# Editing a minibinder against an SRPBCC domain-containing protein

How does a small helical protein cover a surface that is partly oily and partly acidic? The site on this target, an SRPBCC domain-containing protein from Actinomycetota, combines aromatic side chains on strands, aliphatic ones along a helix, and scattered carboxylates. Burying hydrophobic surface is generally favorable, but burying a charge without a partner is costly.

Target sequence, possibly a single domain of the protein: MSHELRFERVFDAAPEEVFDALTHPDGLEEMYGLDEPGWIVQSGGEVRVGGLWRVAFGPSREELYRFVHKFGVIDRPRRIAYASKQTAPDGSSFETDVEITLEERDGKTLMTLVEKGFPSAGVRDLHEVGTPHAFDRVERFVRVRFSGERSGP

Starting binder, with 91 residues and four helices: MTERQRERVRRFREILRGGSPAFAVSVEAYLRRTEPAFEEALEAARSDEEFIAVLREFLRGLLNFQRRRGGAIPEEKIDAIVDRVIERVLE

Backbone model:
Amino acid sequence: MSHELRFERVFDAAPEEVFDALTHPDGLEEMYGLDEPGWIVQSGGEVRVGGLWRVAFGPSREELYRFVHKFGVIDRPRRIAYASKQTAPDGSSFETDVEITLEERDGKTLMTLVEKGFPSAGVRDLHEVGTPHAFDRVERFVRVRFSGERSGP
Amino acid sequence: MTERQRERVRRFREILRGGSPAFAVSVEAYLRRTEPAFEEALEAARSDEEFIAVLREFLRGLLNFQRRRGGAIPEEKIDAIVDRVIERVLE
């Protein structure tokens, strides 16, 4: 059995808005952010079918994670799929396949993410722990870019 | 530490670093704060039971660190996650 993760989240936004955030280079970069002094997040590349998007992130230039997403499906506004090669600072790596689907639900968007190919159940479980935080940051990006109606400080 | 214990620490670290992007962020922040104390506790362990307890407490602390920083992990899931990771390390 492959080790896989299924994650669902409702966004208070239209499917097109969520899709556009998840296919915008800056929206993708939000998944790797941390509001902490010295944290590095740098990304670049192409978000298109057959394209590669890369991100380097970590607490210092000597301790960088490097991920590469190779997109196979970008079907606005419903479906995104990519292979993700995930390399730790020590050079160890693994690759997963990610599929994200977006469906309209009661004026909002239900996102379903399925990620397959984790090297162990332990890695899959720890991956799940951080997934909500990544999408909290994406949701903030969606609200800033498309709404502008957040509460003040 | 014994050679077997060193292998288990290596496997433990691989698992920690293989998590999600957002969890990887928390791992590095937590390690930056706690690595010396963790290393000292591993060196001070006098039995496999104490050694395993050090790993369990470190991971438990890391998961609580993530939770307090606004992570969505339910507190009740923490022990189950720790158990599964430790079982994998001990294989």

All structures and effects on binding described here came from computation, and none was measured. Each variant was made from the best design so far, called the template, and compared with it.

## A24L

In the binder's second helix, A24 rested against target Y65. Replacing it with leucine gave a better predicted binder, which became the template.

L24 kept the Y65 contact and also reached target F57, while binder I81 and V85 gained contacts with target D125 and G122, respectively. The longer side chain probably filled space beside the aromatic rings that alanine had left open.

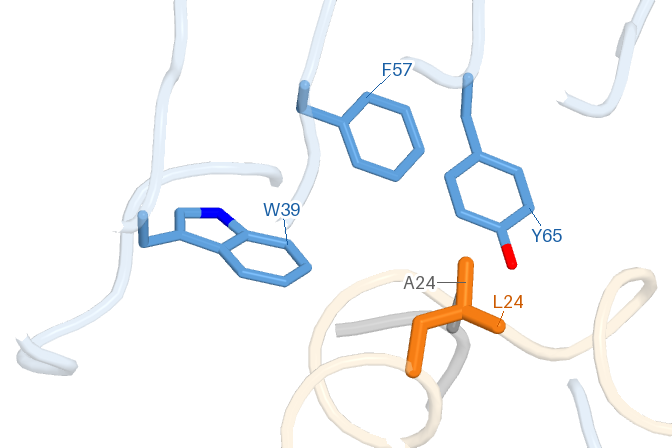
A24L is shown with the old side chain in gray, the new one in orange, and target W39, F57 and Y65 in blue. Throughout, dashed lines are the polar contacts of just the one model drawn; the text goes by what most predictions agree on, which may be fewer bonds.

## V25R

The next binder residue, V25, touched target L34, E36 and W39. With arginine here, the variant ranked lower than the template.

R25 retained those neighbors and formed a salt bridge with E36, but binder R32 lost its own bridge to that glutamate. The edit may simply have exchanged one ion pair for another while giving up a compact hydrophobic group.

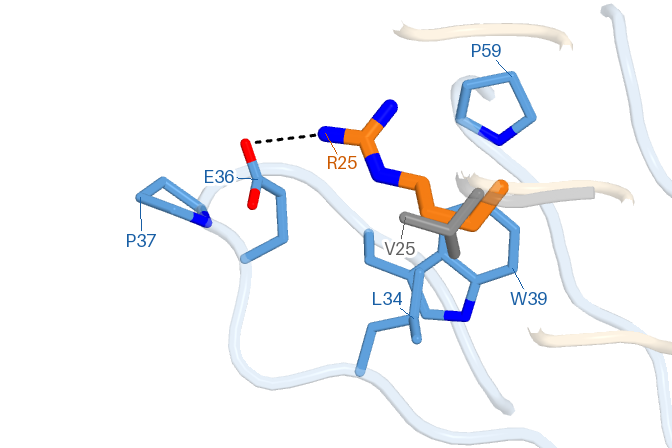
V25R is shown among target L34, E36, P37, W39 and P59.

## R69F

Binder R69, in the third helix, only grazed target H133. Phenylalanine in its place was predicted to weaken binding greatly.

The ring did make contact with target L34, so a new hydrophobic contact was no guarantee of a gain. Arginine's charge may have been useful near the target's acidic loop, which includes D35 and E36.

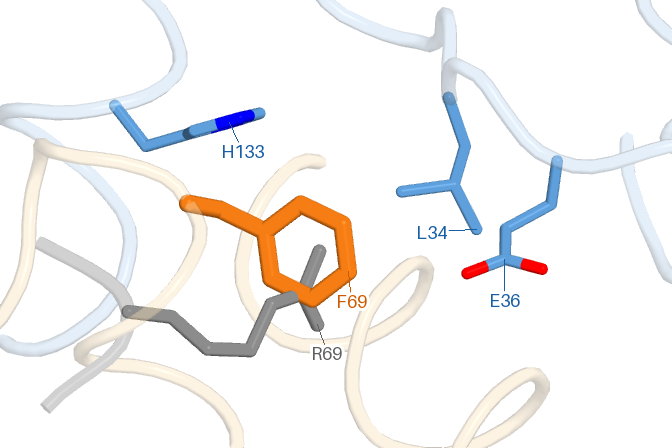
R69F appears beside target L34, E36 and H133.

## R69Q

The same arginine, with its glancing contact to target H133, was next changed to glutamine. This variant was a poorer predicted binder, and the template kept R69.

Q69 had no consistent contact with the target. Since both an aromatic and a neutral polar replacement fell short, longer-range attraction to the acidic surface is a plausible explanation for the preference for arginine.

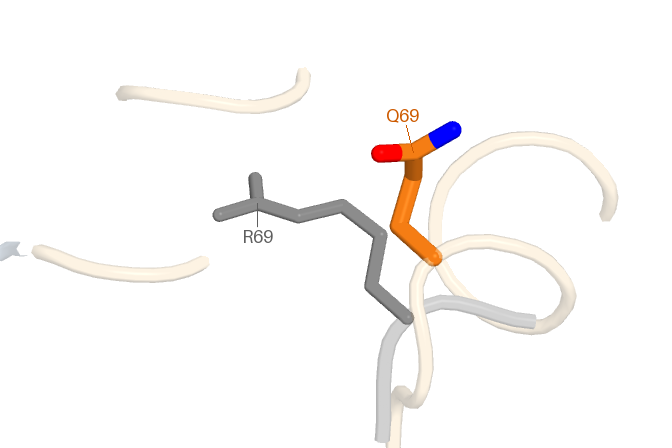
R69Q is shown with no target residue near enough to be drawn.

## S20N/L24A/L63M/Q66R

Binder S20, in the loop before the second helix, hydrogen-bonded to the backbone of target H127 and G130. Binder L24 lay against target F57 and Y65, and third-helix residues L63 and Q66 both met target V129. Edited together, they produced a variant that ranked far lower.

The complex could not be modelled with confidence. Undoing A24L probably contributed, and asparagine may have fitted poorly in serine's place, but the effects of these edits could not be separated.

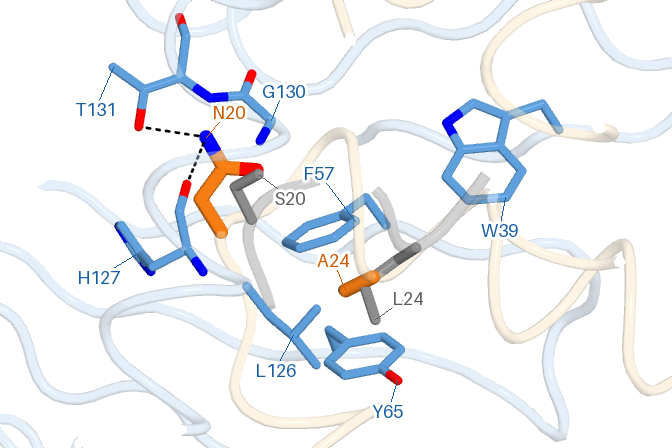
S20N and L24A are shown with target residues including F57, Y65, H127 and G130.

## E14L

In the binder's first helix, E14 made marginal contact with target S92. Substituting leucine was predicted to weaken binding.

L14 merely brushed target D90 and S92. These sparse contacts did not explain the decline.

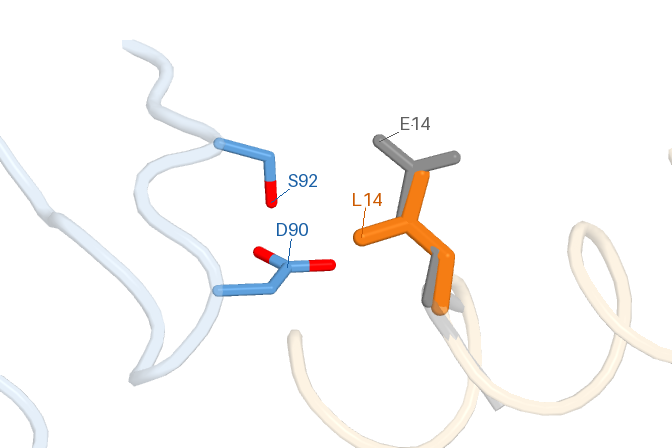
E14L is drawn next to target D90 and S92.

## L24F

Binder L24, nestled against target F57 and Y65, was enlarged to phenylalanine. The result was a far poorer predicted binder, so leucine stayed.

No reliable bound arrangement emerged. Taken with the alanine result, this suggests a space of limited size, which alanine underfilled and a rigid aromatic ring could not easily enter.

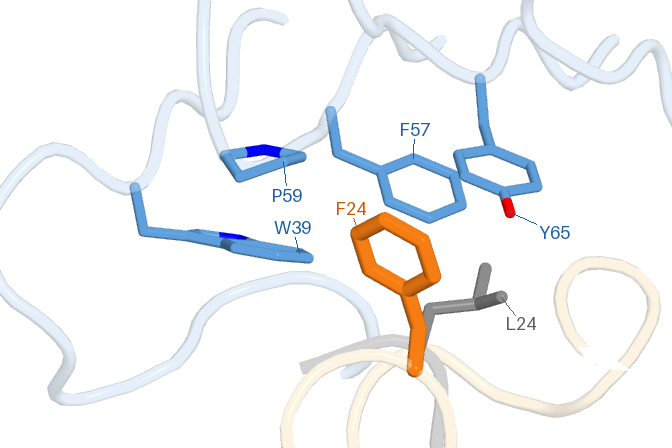
L24F is shown with target W39, F57, P59 and Y65.

## Q66L

Binder Q66 leaned on target V129 from the third helix. The leucine variant ranked lower.

L66 still touched V129, but binder A22 lost contact with target G130, and the salt bridge from binder R32 to target E36 disappeared. Although leucine seems a natural partner for valine, this position may need a polar group or a different shape.

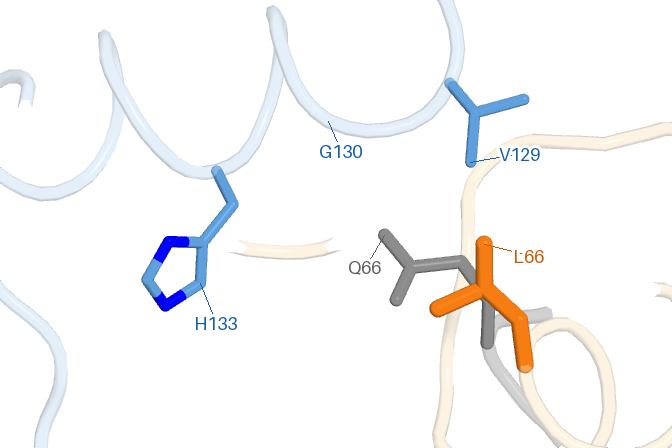
Q66L appears with target V129, G130 and H133.

## G18F

Near the end of the first helix, binder G18 used its backbone to hydrogen-bond with target H127. Introducing phenylalanine made a poorer predicted binder.

The ring reached target A88, S92, F94 and V123, and binder R17 and P21 gained contacts too. However, binder S20 lost its bond to the target H127 backbone, and binder A22 and L24 separated from target G130 and F57, respectively. The bulky group probably shifted the binder at the expense of existing interactions.

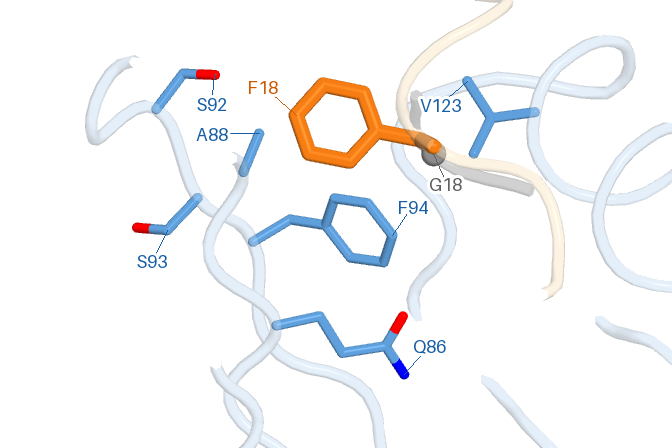
G18F is shown among target residues including A88, S92, F94 and V123.

## I81N

In the fourth helix, binder I81 sat against target D125. A change to asparagine was predicted to weaken binding sharply.

The binder's placement became uncertain, leaving no new contacts to interpret. Asparagine is polar and a weak helix former, so it may have disturbed either the interface or the binder's own packing.

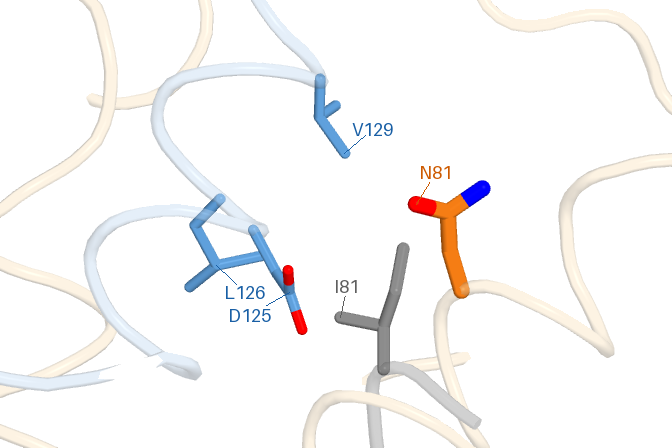
I81N is drawn near target D125, L126 and V129.

## R17Y/E28R/L63I/I73A

Binder R17, in the first helix, formed a salt bridge with target E63 and touched target Y65. Binder E28, in the second helix, met target P59, while binder L63 and loop residue I73 contacted target V129. The combined variant ranked far below the template.

Y17 lay against Y65 and hydrogen-bonded to it through the binder backbone, and R28 took over the bridge to E63. I63 only skimmed target L126, A73 scarcely reached V129, and binder S20 traded its bond to the target H127 backbone for one to L126. Thinner coverage of V129 is a plausible cause, although no edit was tested alone.

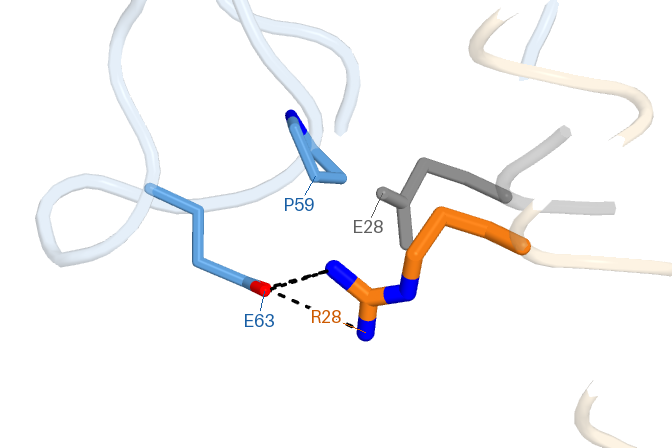
E28R is shown with target P59 and E63.

## E14V/L16M/P21V/R84L

Binder E14 and L16, in the first helix, lightly touched target S92 and L126, respectively. Binder P21 began the second helix against target Y32 and F57, and R84, in the fourth helix, paired with target D125 near the like-charged target R124. These edits together gave a much poorer predicted binder.

There was no dependable model of the complex. Losing the proline's fit or the arginine's salt bridge could have mattered, but the cause remained unresolved.

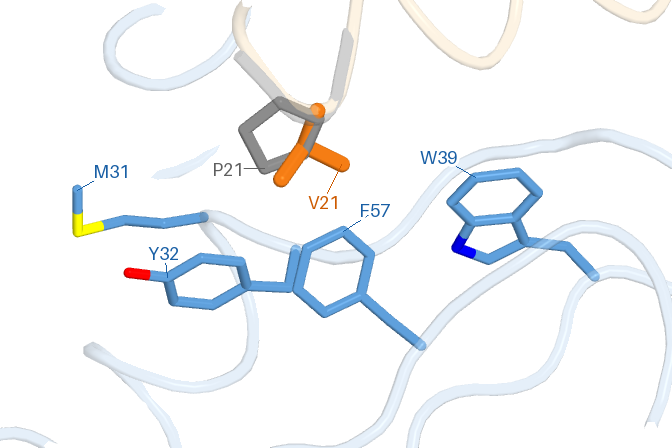
P21V appears among target M31, Y32, W39 and F57.

## Q66H

Binder Q66, still in contact with target V129, was now changed to histidine. This edit was predicted to strengthen binding greatly, and it joined A24L in the template.

H66 kept the contact and added a hydrogen bond to the V129 backbone. Binder S20 also gained a backbone-to-backbone bond with target L126, although binder R32 lost its bridge to target E36 and binder V85 parted from L126. Histidine's ring probably held a hydrogen-bonding group in position, which flexible glutamine did less readily and leucine could not do at all.

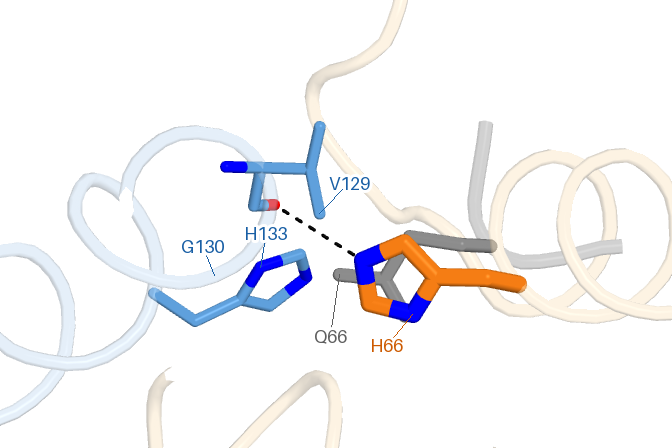
Q66H is shown beside target V129, G130 and H133.

## G18S/G70R/K77R/R88A

Binder G18 had its backbone bond to target H127. Neither G70 in the third helix nor K77 in the fourth contacted the target consistently, and R88, also in the fourth, touched target S120. The variant ranked higher, and all four edits entered the template.

S18 preserved the H127 bond and reached target F94 and V123, apparently fitting where phenylalanine had been too large. R70 formed salt bridges with target D35 and E36 and hydrogen-bonded to target H133. R77 paired with target E128, while A88 nearly lost contact with S120. Better charge matching probably helped, but no single edit can be credited.

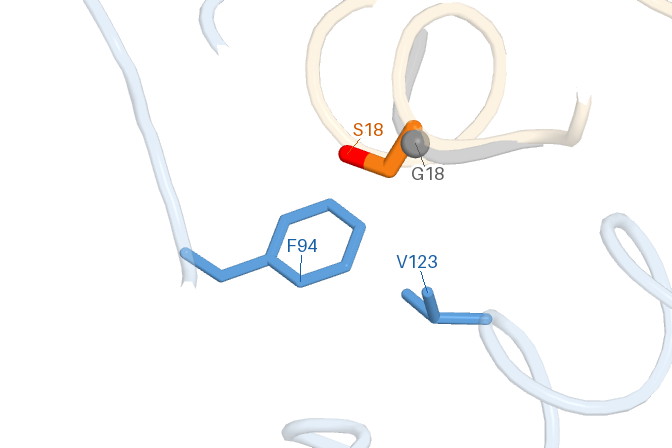
G18S is drawn with target F94 and V123.

## F23V/L63F/R70Y/R84Y

Binder F23, in the second helix, covered target L126 and V129, and binder L63 also met V129. Binder R70 engaged target D35, E36 and H133, while binder R84 touched target A121 and paired with target D125. Changing all four yielded a far poorer predicted binder, and the template was retained.

V23 kept only V129, and F63 moved to L126. Y70 hydrogen-bonded to E36 and touched target L34 and H133, and Y84 stayed against A121 and D125, but neither tyrosine could form a salt bridge. Lost charge pairing and rearranged hydrophobic packing may both have contributed.

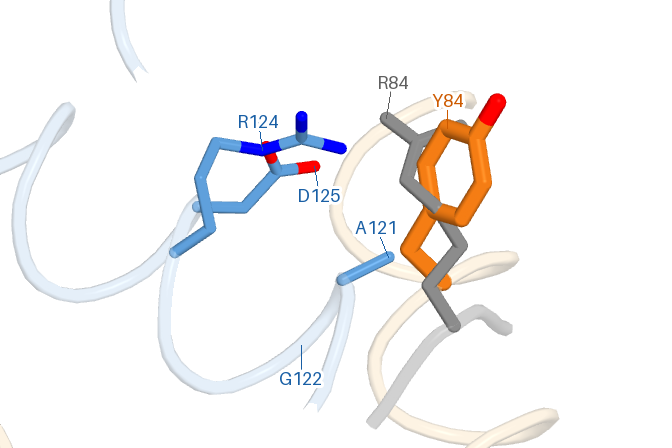
R84Y is shown with target A121, G122, R124 and D125.

## The final design: G18S/A24L/Q66H/G70R/K77R/R88A

The best design overall had this sequence: MTERQRERVRRFREILRSGSPAFLVSVEAYLRRTEPAFEEALEAARSDEEFIAVLREFLRGLLNFHRRRRGAIPEERIDAIVDRVIEAVLE

It was a far better predicted binder than the starting design, and its interface was modelled with confidence.

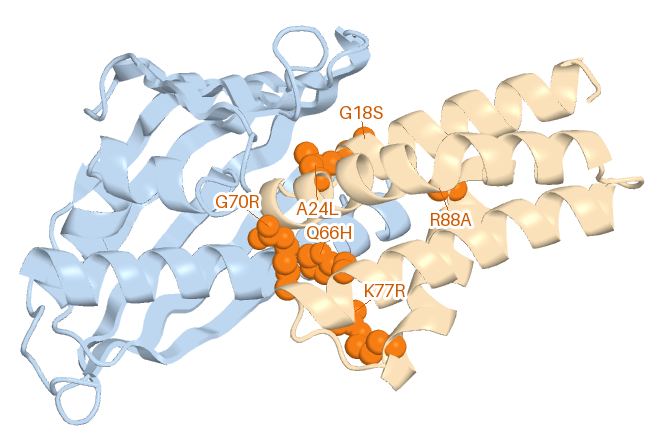
The whole final complex is shown with the target in pale blue, the binder in pale orange, and side chains that differ from the start as orange spheres.

## What this target wants from a binder

The predictions favored hydrophobic side chains of the appropriate size. Binder P21 and L24 met the target's aromatic patch around F57, with leucine preferred to both alanine and phenylalanine at position 24. Binder F23, L63 and I73 surrounded target V129, although they were edited only in combinations. At binder position 81, isoleucine was strongly preferred to asparagine.

Along the target helix, the predictions favored compact polar groups that reached its backbone: binder S20 at target H127 and G130 and, most clearly, binder H66 at target V129. The acidic surroundings appeared to suit arginine, with binder R69 and R70 facing the target's D35 and E36 loop, R77 facing target E128, and R84 facing target D125. Of these arginines, only R69 was tested alone.

The predictions disfavored phenylalanine at binder positions 18, 24 and 69, leucine at 14 and 66, and arginine at 25. Overall, they favored adding contacts while preserving the existing hydrophobic fit and the hydrogen bonds to the target backbone.